Nanobody mutations at a helical surface of the repressor DicA

The surface covered by this nanobody lay on the transcriptional repressor DicA from Cyanophyceae. It was formed by helices and adjoining loops, and combined a nonpolar patch of leucine, valine and tryptophan with nearby arginines and tyrosines.

Target sequence: MAQADVTKFGTPVRPTNLIGPQVRYLRERLGLTQDELAGRLSRYGLELDYVKIGQIENGKRRVIDWELVGFARALGVSVDWLLYGDEGRL

Starting nanobody: QLQLVESGGGLVQAGGSLRLSCTASGSSNWEGWFRQGPGKEREFVAVIGGAEGDTYYVDSVKGRFTISRDNAKNTLYLQMNSLKSEDTAVYYCAAFKAGSSPNEYWGKGTRVTVSS

Modelled complex:
């Protein structure tokens, strides 16, 4: 079962973070390695190395609120888009 | 819908220069150039955007190509210097716009041919 292990009627299993898929998608489309993204994030005050970025992308590490803001700024998107992607969950 | 129109392609001798332009009908989060050479898959060339107008380039063009943007004209540029035969390709302008459907937009491409 590959979906976020959603139970019947859409009750989701809570992932470790919401942004990992969007971070990976944008990073890859922008032609960045995880290490290059780490370098960009340091300009925004985040000390995340490529291992931690990989863990975030794979849903293995939590993302705290100032990290979320740093990702949004570094990737040039809104916090809302990072949390929910293009699904338009407004 | 975001519309992208490229111009500036043509025939140039190796060692020469060209400047590609891409006029956009609106704003986006990231804009860039991709290219597709004969018999090859489309590859990333350069991108600009983010909060501070950050740029990234594929290694093979670093030091030779410069991406830039004129925000007042909604126009993206790719200055290509020291052109090599390997740079022969159709160059596509692309844009990413978060929250839109679709979220990626592409121009029709402009052909660059580098002769020896």
């Amino acid at each position: 079962m590959a979906q976020a292990d959603v139970t019947k009627f859409g009750t989701p299993v809570r992932p470790t973070n919401l942004i990992g898929p969007q971070v990976r998608y944008l990073r890859e489309r922008l032609g960045l390695t995880q290490d290059e993204l780490a370098g960009r994030l340091s300009r925004y005050g985040l000390e995340l190395d490529y291992v931690k970025i990989g863990q975030i992308e794979n849903g293995k590490r939590r993302v705290i609120d100032w990290e979320l803001v740093g990702f949004a700024r570094a990737l040039g998107v809104s916090v809302d888009w990072l949390l929910y992607g293009d699904e338009g969950r407004l | 819908q975001l519309q992208l129109v490229e111009s500036g392609g043509g025939l140039v001798q190796a060692g020469g220069s060209l400047r590609l332009s891409c006029t956009a009908s609106g704003s986006s989060n990231w804009e860039g150039w991709f290219r597709q050479g004969p018999g090859k898959e489309r590859e990333f060339v350069a991108v600009i955007g983010g909060a501070e107008g950050d740029t990234y380039y594929v290694d093979s063009v670093k030091g030779r190509f410069t991406i830039s943007r004129d925000n007042a004209k909604n126009t993206l540029y790719l200055q290509m210097n020291s052109l090599k035969s390997e740079d022969t390709a159709v160059y596509y302008c692309a844009a990413f716009k978060a929250g839109s459907s679709p979220n990626e937009y592409w121009g029709k491409g402009t052909r660059v041919t580098v002769s020896s």

Every structure here was modelled, and every verdict on binding was a prediction from those models rather than a measurement. Residues were numbered sequentially along each chain, and each mutant was made from, and compared with, the best design so far.

1. The first mutant combined E to M at position 52 with A to Y at position 98. Binder E52 had only grazed target Y44, while A98 had rested against target V77 and W81. The variant showed reduced predicted binding. It could not be placed reliably on the target, so its contacts were unknown. Tyrosine may have been too bulky, but this mutant did not separate the two mutations.

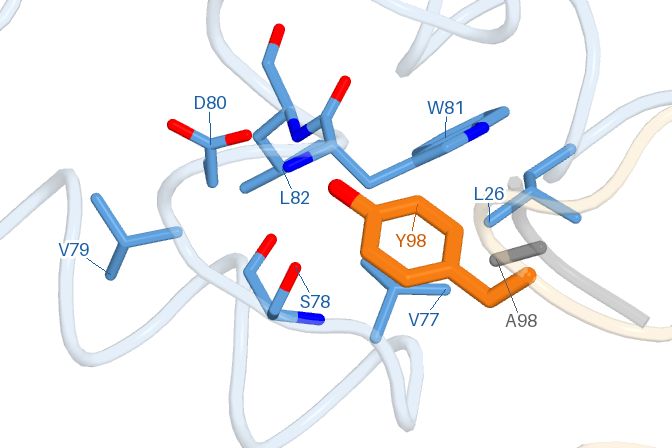
A to Y at position 98, laid onto the earlier pose, with the old side chain gray, the new one orange and target residues including L26, V77 and W81 blue. Only one of the repeated predictions is pictured each time, with dashes for its possible hydrogen bonds; the description keeps to bonds found in a majority of the models.

2. A to V at position 98 altered only the alanine beside target V77 and W81. Engineered into the starting design, the mutation loosened predicted binding. No dependable pose emerged. Valine branches close to the backbone, and may have added width where there was little room.

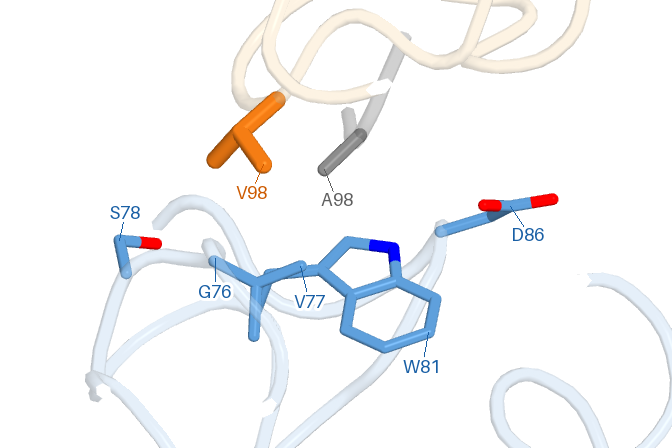
A to V at position 98, with target V77, W81 and D86.

3. N to Q at position 29 was paired with A to V at position 51. Binder N29 had hydrogen-bonded to the backbone of target G76, and A51 had brushed target Y44, R73 and G76. Computed affinity decreased relative to the starting design. The binder's placement was uncertain, and the loss could not be assigned to either larger side chain.

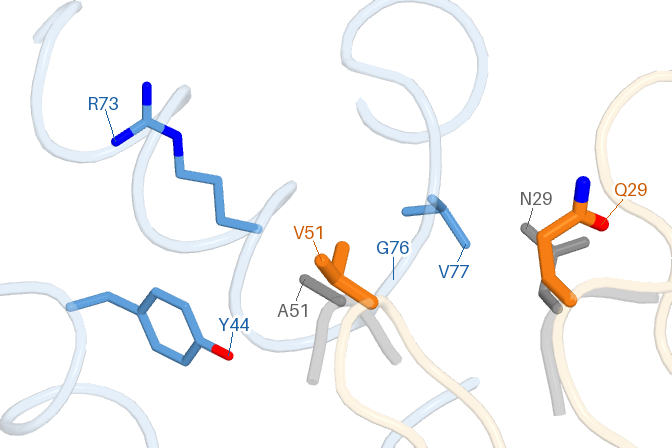
N to Q at position 29 and A to V at position 51, with target Y44, R73 and G76.

4. W to E at position 30 replaced a tryptophan that had lain against target L30, R40 and L75 and hydrogen-bonded to the L75 backbone. With this mutation, engagement was predicted to be impaired. Modelling gave no trustworthy arrangement. Glutamate probably could replace neither the broad nonpolar ring nor its hydrogen-bond donor, even with an arginine nearby.

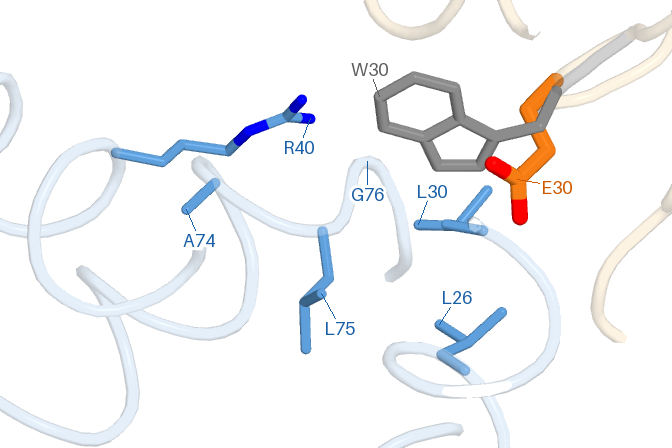
W to E at position 30, laid onto the earlier pose, with target L30, R40 and L75.

5. D to S at position 54 removed a carboxylate that had formed salt bridges with target R40 and R43. Taken alone, the variant was expected to bind less tightly than the starting design. Its contacts could not be established, but a neutral hydroxyl was presumably a poorer partner for the positively charged arginines.

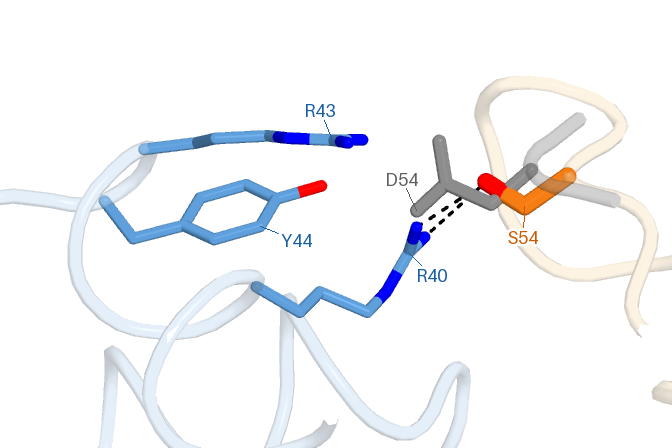
D to S at position 54, with target R40, R43 and Y44.

6. A to L at position 98 again replaced the alanine touching target V77 and W81. The mutant was predicted to be a tighter partner and became the best design so far. Leucine kept both contacts and reached target L26, while binder F96 exchanged target Y25, L26 and W81 for R29. Branching one carbon farther out than valine, leucine probably extended into the nonpolar patch without crowding near the backbone.

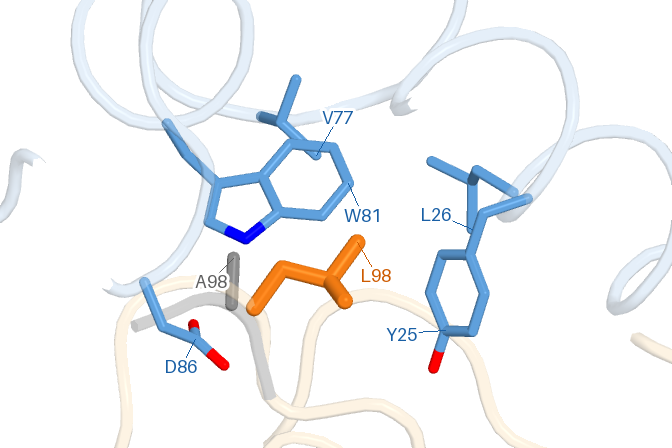
A to L at position 98, with target L26, V77 and W81.

7. L to Y at position 98 put an aromatic ring where leucine had met target L26, V77 and W81. The variant showed greatly reduced predicted binding, and leucine was retained. No reliable pose was found. Together, the mutations at this position suggested a space that alanine underfilled and that a long, rigid tyrosine could not fit.

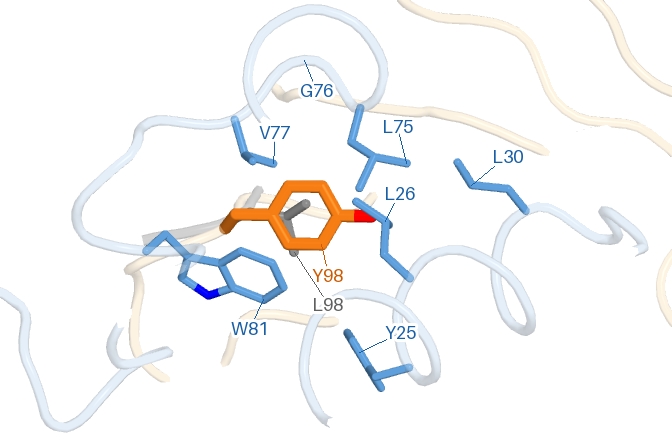
L to Y at position 98, laid onto the earlier pose, with target L26, V77 and W81.

8. G to N at position 49 came with E to D at position 52. Binder G49 had made no consistent contact, and E52 by now formed a salt bridge with target R43. Together the mutations tightened predicted binding, and both were carried forward. D52 formed a salt bridge with target R40 and a hydrogen bond with target Y44, while N49 lightly touched R40. The shorter acid may have positioned its charge better, although neither mutation was tested alone.

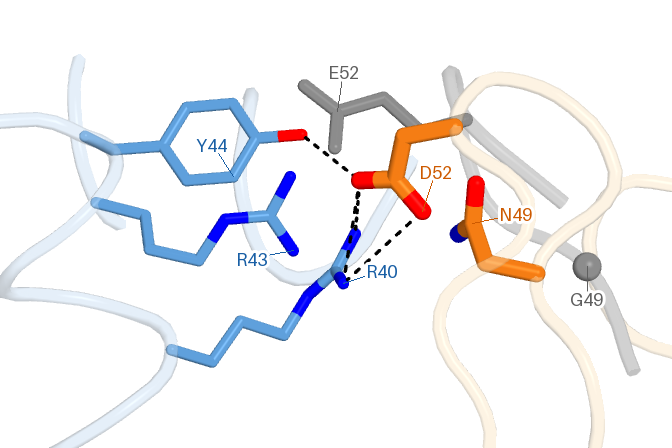
G to N at position 49 and E to D at position 52, with target R40, R43 and Y44.

9. N to K at position 103 changed an asparagine that had initially hydrogen-bonded to target Y25 and D86 but now only skimmed them. Computed affinity increased greatly, making this the best design so far. The lysine held no steady contact. Elsewhere, binder G99 gained backbone hydrogen bonds with target G76 and S78, and binder W30 reached target L32, while binder N29 and D52 lost their hydrogen bonds. Longer-range attraction to target D86 and E87, or a resettled loop, may have contributed; no direct lysine contact explained the gain.

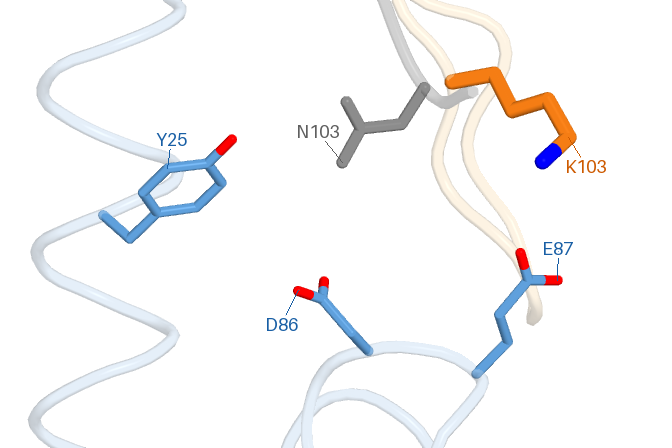
N to K at position 103, with target Y25, D86 and E87.

10. F to M at position 96 replaced a ring seated against target R29 and L30. Engagement was predicted to be severely impaired. Methionine touched target L26 and L30 but not R29, and the contacts of binder W30 with target L32 and binder G99 with target G76 disappeared. The flat, rigid ring may have braced the surrounding interface as a flexible chain could not.

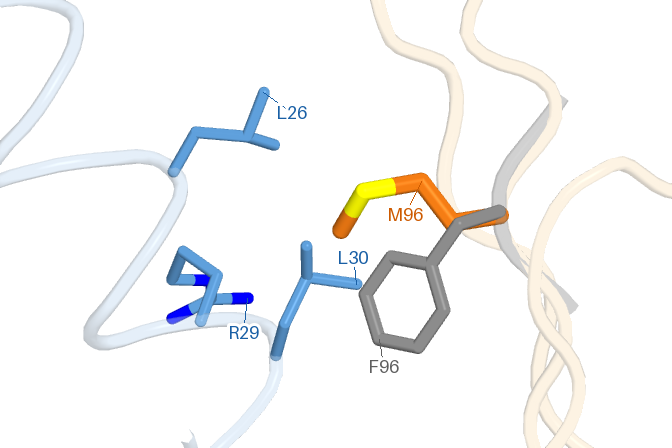
F to M at position 96, with target L26, R29 and L30.

11. S to H at position 101 changed a serine with no persistent target contact. The variant was expected to bind about as tightly as the best design so far, and was not kept. Histidine only grazed target R89, consistent with a position at the edge of the interface.

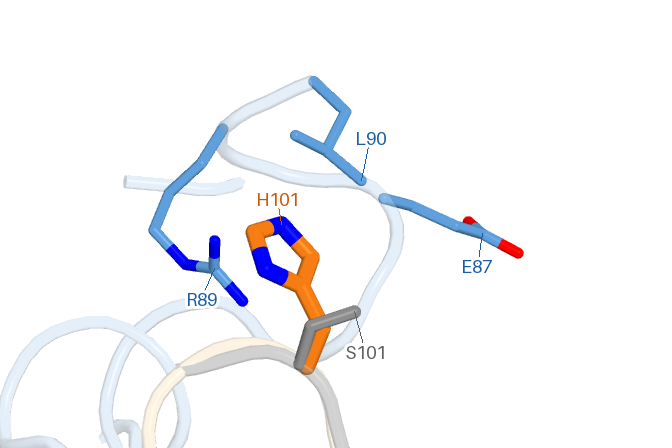
S to H at position 101, with target E87, R89 and L90.

12. D to K at position 54 reversed the charge paired with target R40 and R43. The mutant was predicted to be a far looser partner. Lysine found no stable contact, the binder shifted on the target, and binder N49 lost its packing against R40. Repulsion from the arginines was the likely cause, and both this result and the serine mutant pointed to a preference for negative charge here.

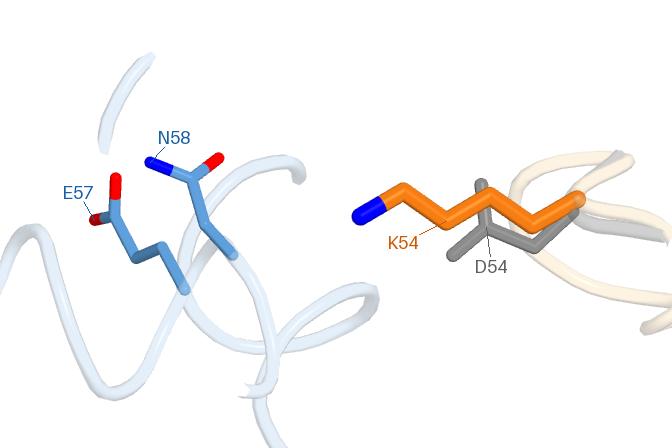
D to K at position 54, with the old binder laid onto the new pose and target E57 and N58 drawn.

13. Y to H at position 56 reduced the size of a ring lying against target L32 and E36. The variant showed reduced predicted binding. Histidine kept both neighbours, although binder N49 no longer rested on target R40. The contacts explained little; the smaller, more polar ring may have covered the leucine less well.

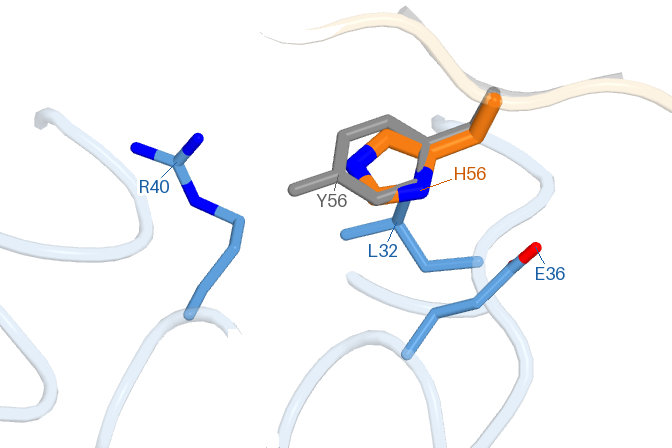
Y to H at position 56, with target L32, E36 and R40.

14. G to D at position 99 added a side chain where the binder backbone had hydrogen-bonded to that of target G76 and S78. The mutation roughly preserved predicted binding and was not adopted. Aspartate lost those bonds and merely brushed target V77 and S78. Hydrogen bonds gained from binder N29 to target G76 and from binder Y56 to target R40 may have compensated.

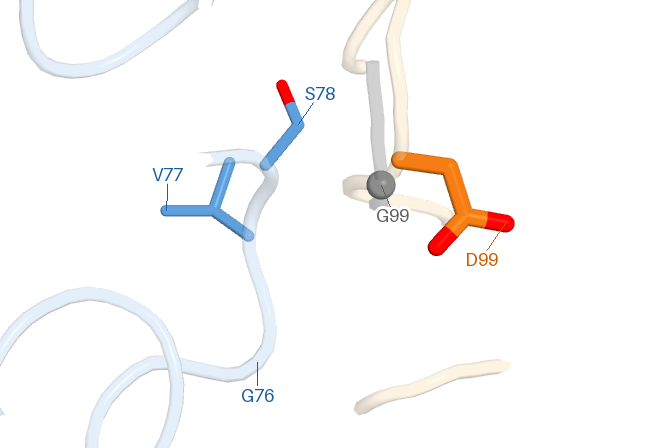
G to D at position 99, with target G76, V77 and S78.

15. G to M at position 99 replaced the same glycine, bonded to target G76 and S78, with a long nonpolar residue. Computed affinity approximately matched the best design so far, which stayed unchanged. M99 kept backbone bonding to S78, while binder N29 bonded to G76 and binder P102 met target L26. The position seemed to work through its backbone, leaving the side chain fairly free.

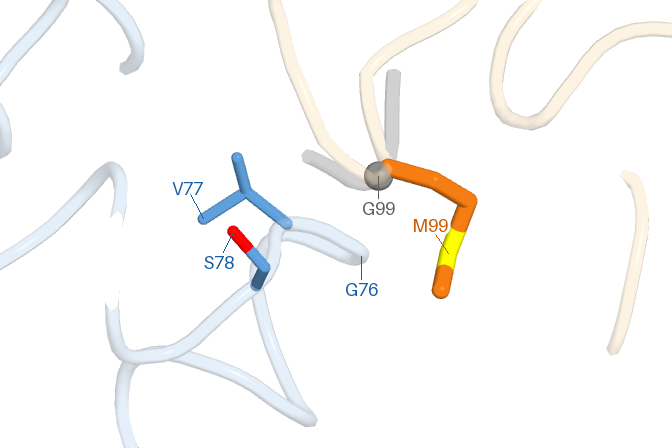
G to M at position 99, with target G76, V77 and S78.

16. K to V at position 97 was combined with G to D at position 99. Binder K97 had lacked a steady contact, whereas G99 had bonded to target G76 and S78. Engagement was predicted to be about the same, and neither mutation was kept. V97 made no lasting contact, D99 scarcely reached S78, and binder Y56 again bonded to target R40. The similar outcome with aspartate alone suggested that the valine mattered little.

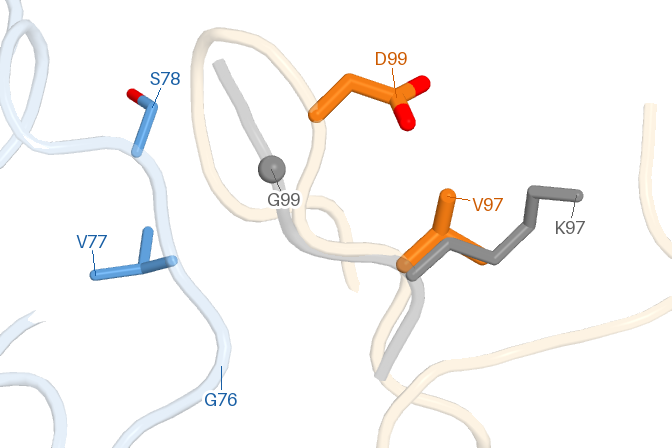
K to V at position 97 and G to D at position 99, with target G76, V77 and S78.

17. N to S at position 29 shortened a residue that by now only brushed target G76. The variant was expected to bind about as tightly as the best design so far and was not retained. Serine made the same marginal contact, so there was probably little to lose.

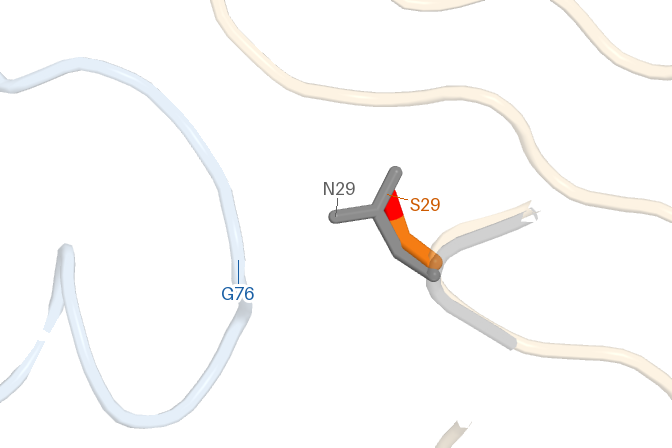
N to S at position 29, with target G76.

The best design overall was mutant 9, predicted to bind far better than the start. It carried G to N at position 49, E to D at position 52, A to L at position 98 and N to K at position 103.

Final sequence: QLQLVESGGGLVQAGGSLRLSCTASGSSNWEGWFRQGPGKEREFVAVINGADGDTYYVDSVKGRFTISRDNAKNTLYLQMNSLKSEDTAVYYCAAFKLGSSPKEYWGKGTRVTVSS

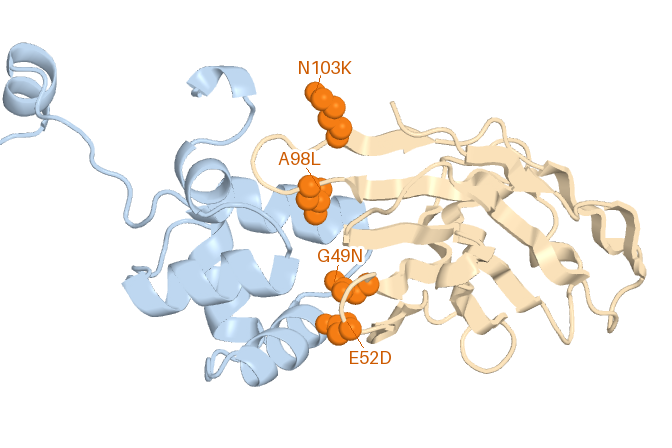
The final complex, with the target pale blue, the binder pale orange and side chains differing from the start as orange spheres.

The predictions favored a binder with well-fitted nonpolar side chains: W30 against target L30, L32 and R40, F96 against target R29 and L30, Y56 against target L32 and E36, and L98 against target L26, G76 and V77. They also favored acids facing the target's arginines, with D54 bridging R40 and R43, and D52, adopted together with N49, bridging R40. Lysine was preferred to asparagine at position 103, apparently for indirect reasons. Binder F44, P102 and E104 also contacted the target but were never varied.

The changes to avoid, by these predictions, were removing or reversing the charge at position 54, placing valine or tyrosine at 98, and trading the aromatic residues at 30, 96 and 56 for glutamate, methionine and histidine, respectively. Serine at 29, valine at 97, aspartate or methionine at 99 and histidine at 101 were tolerated without a clear predicted gain.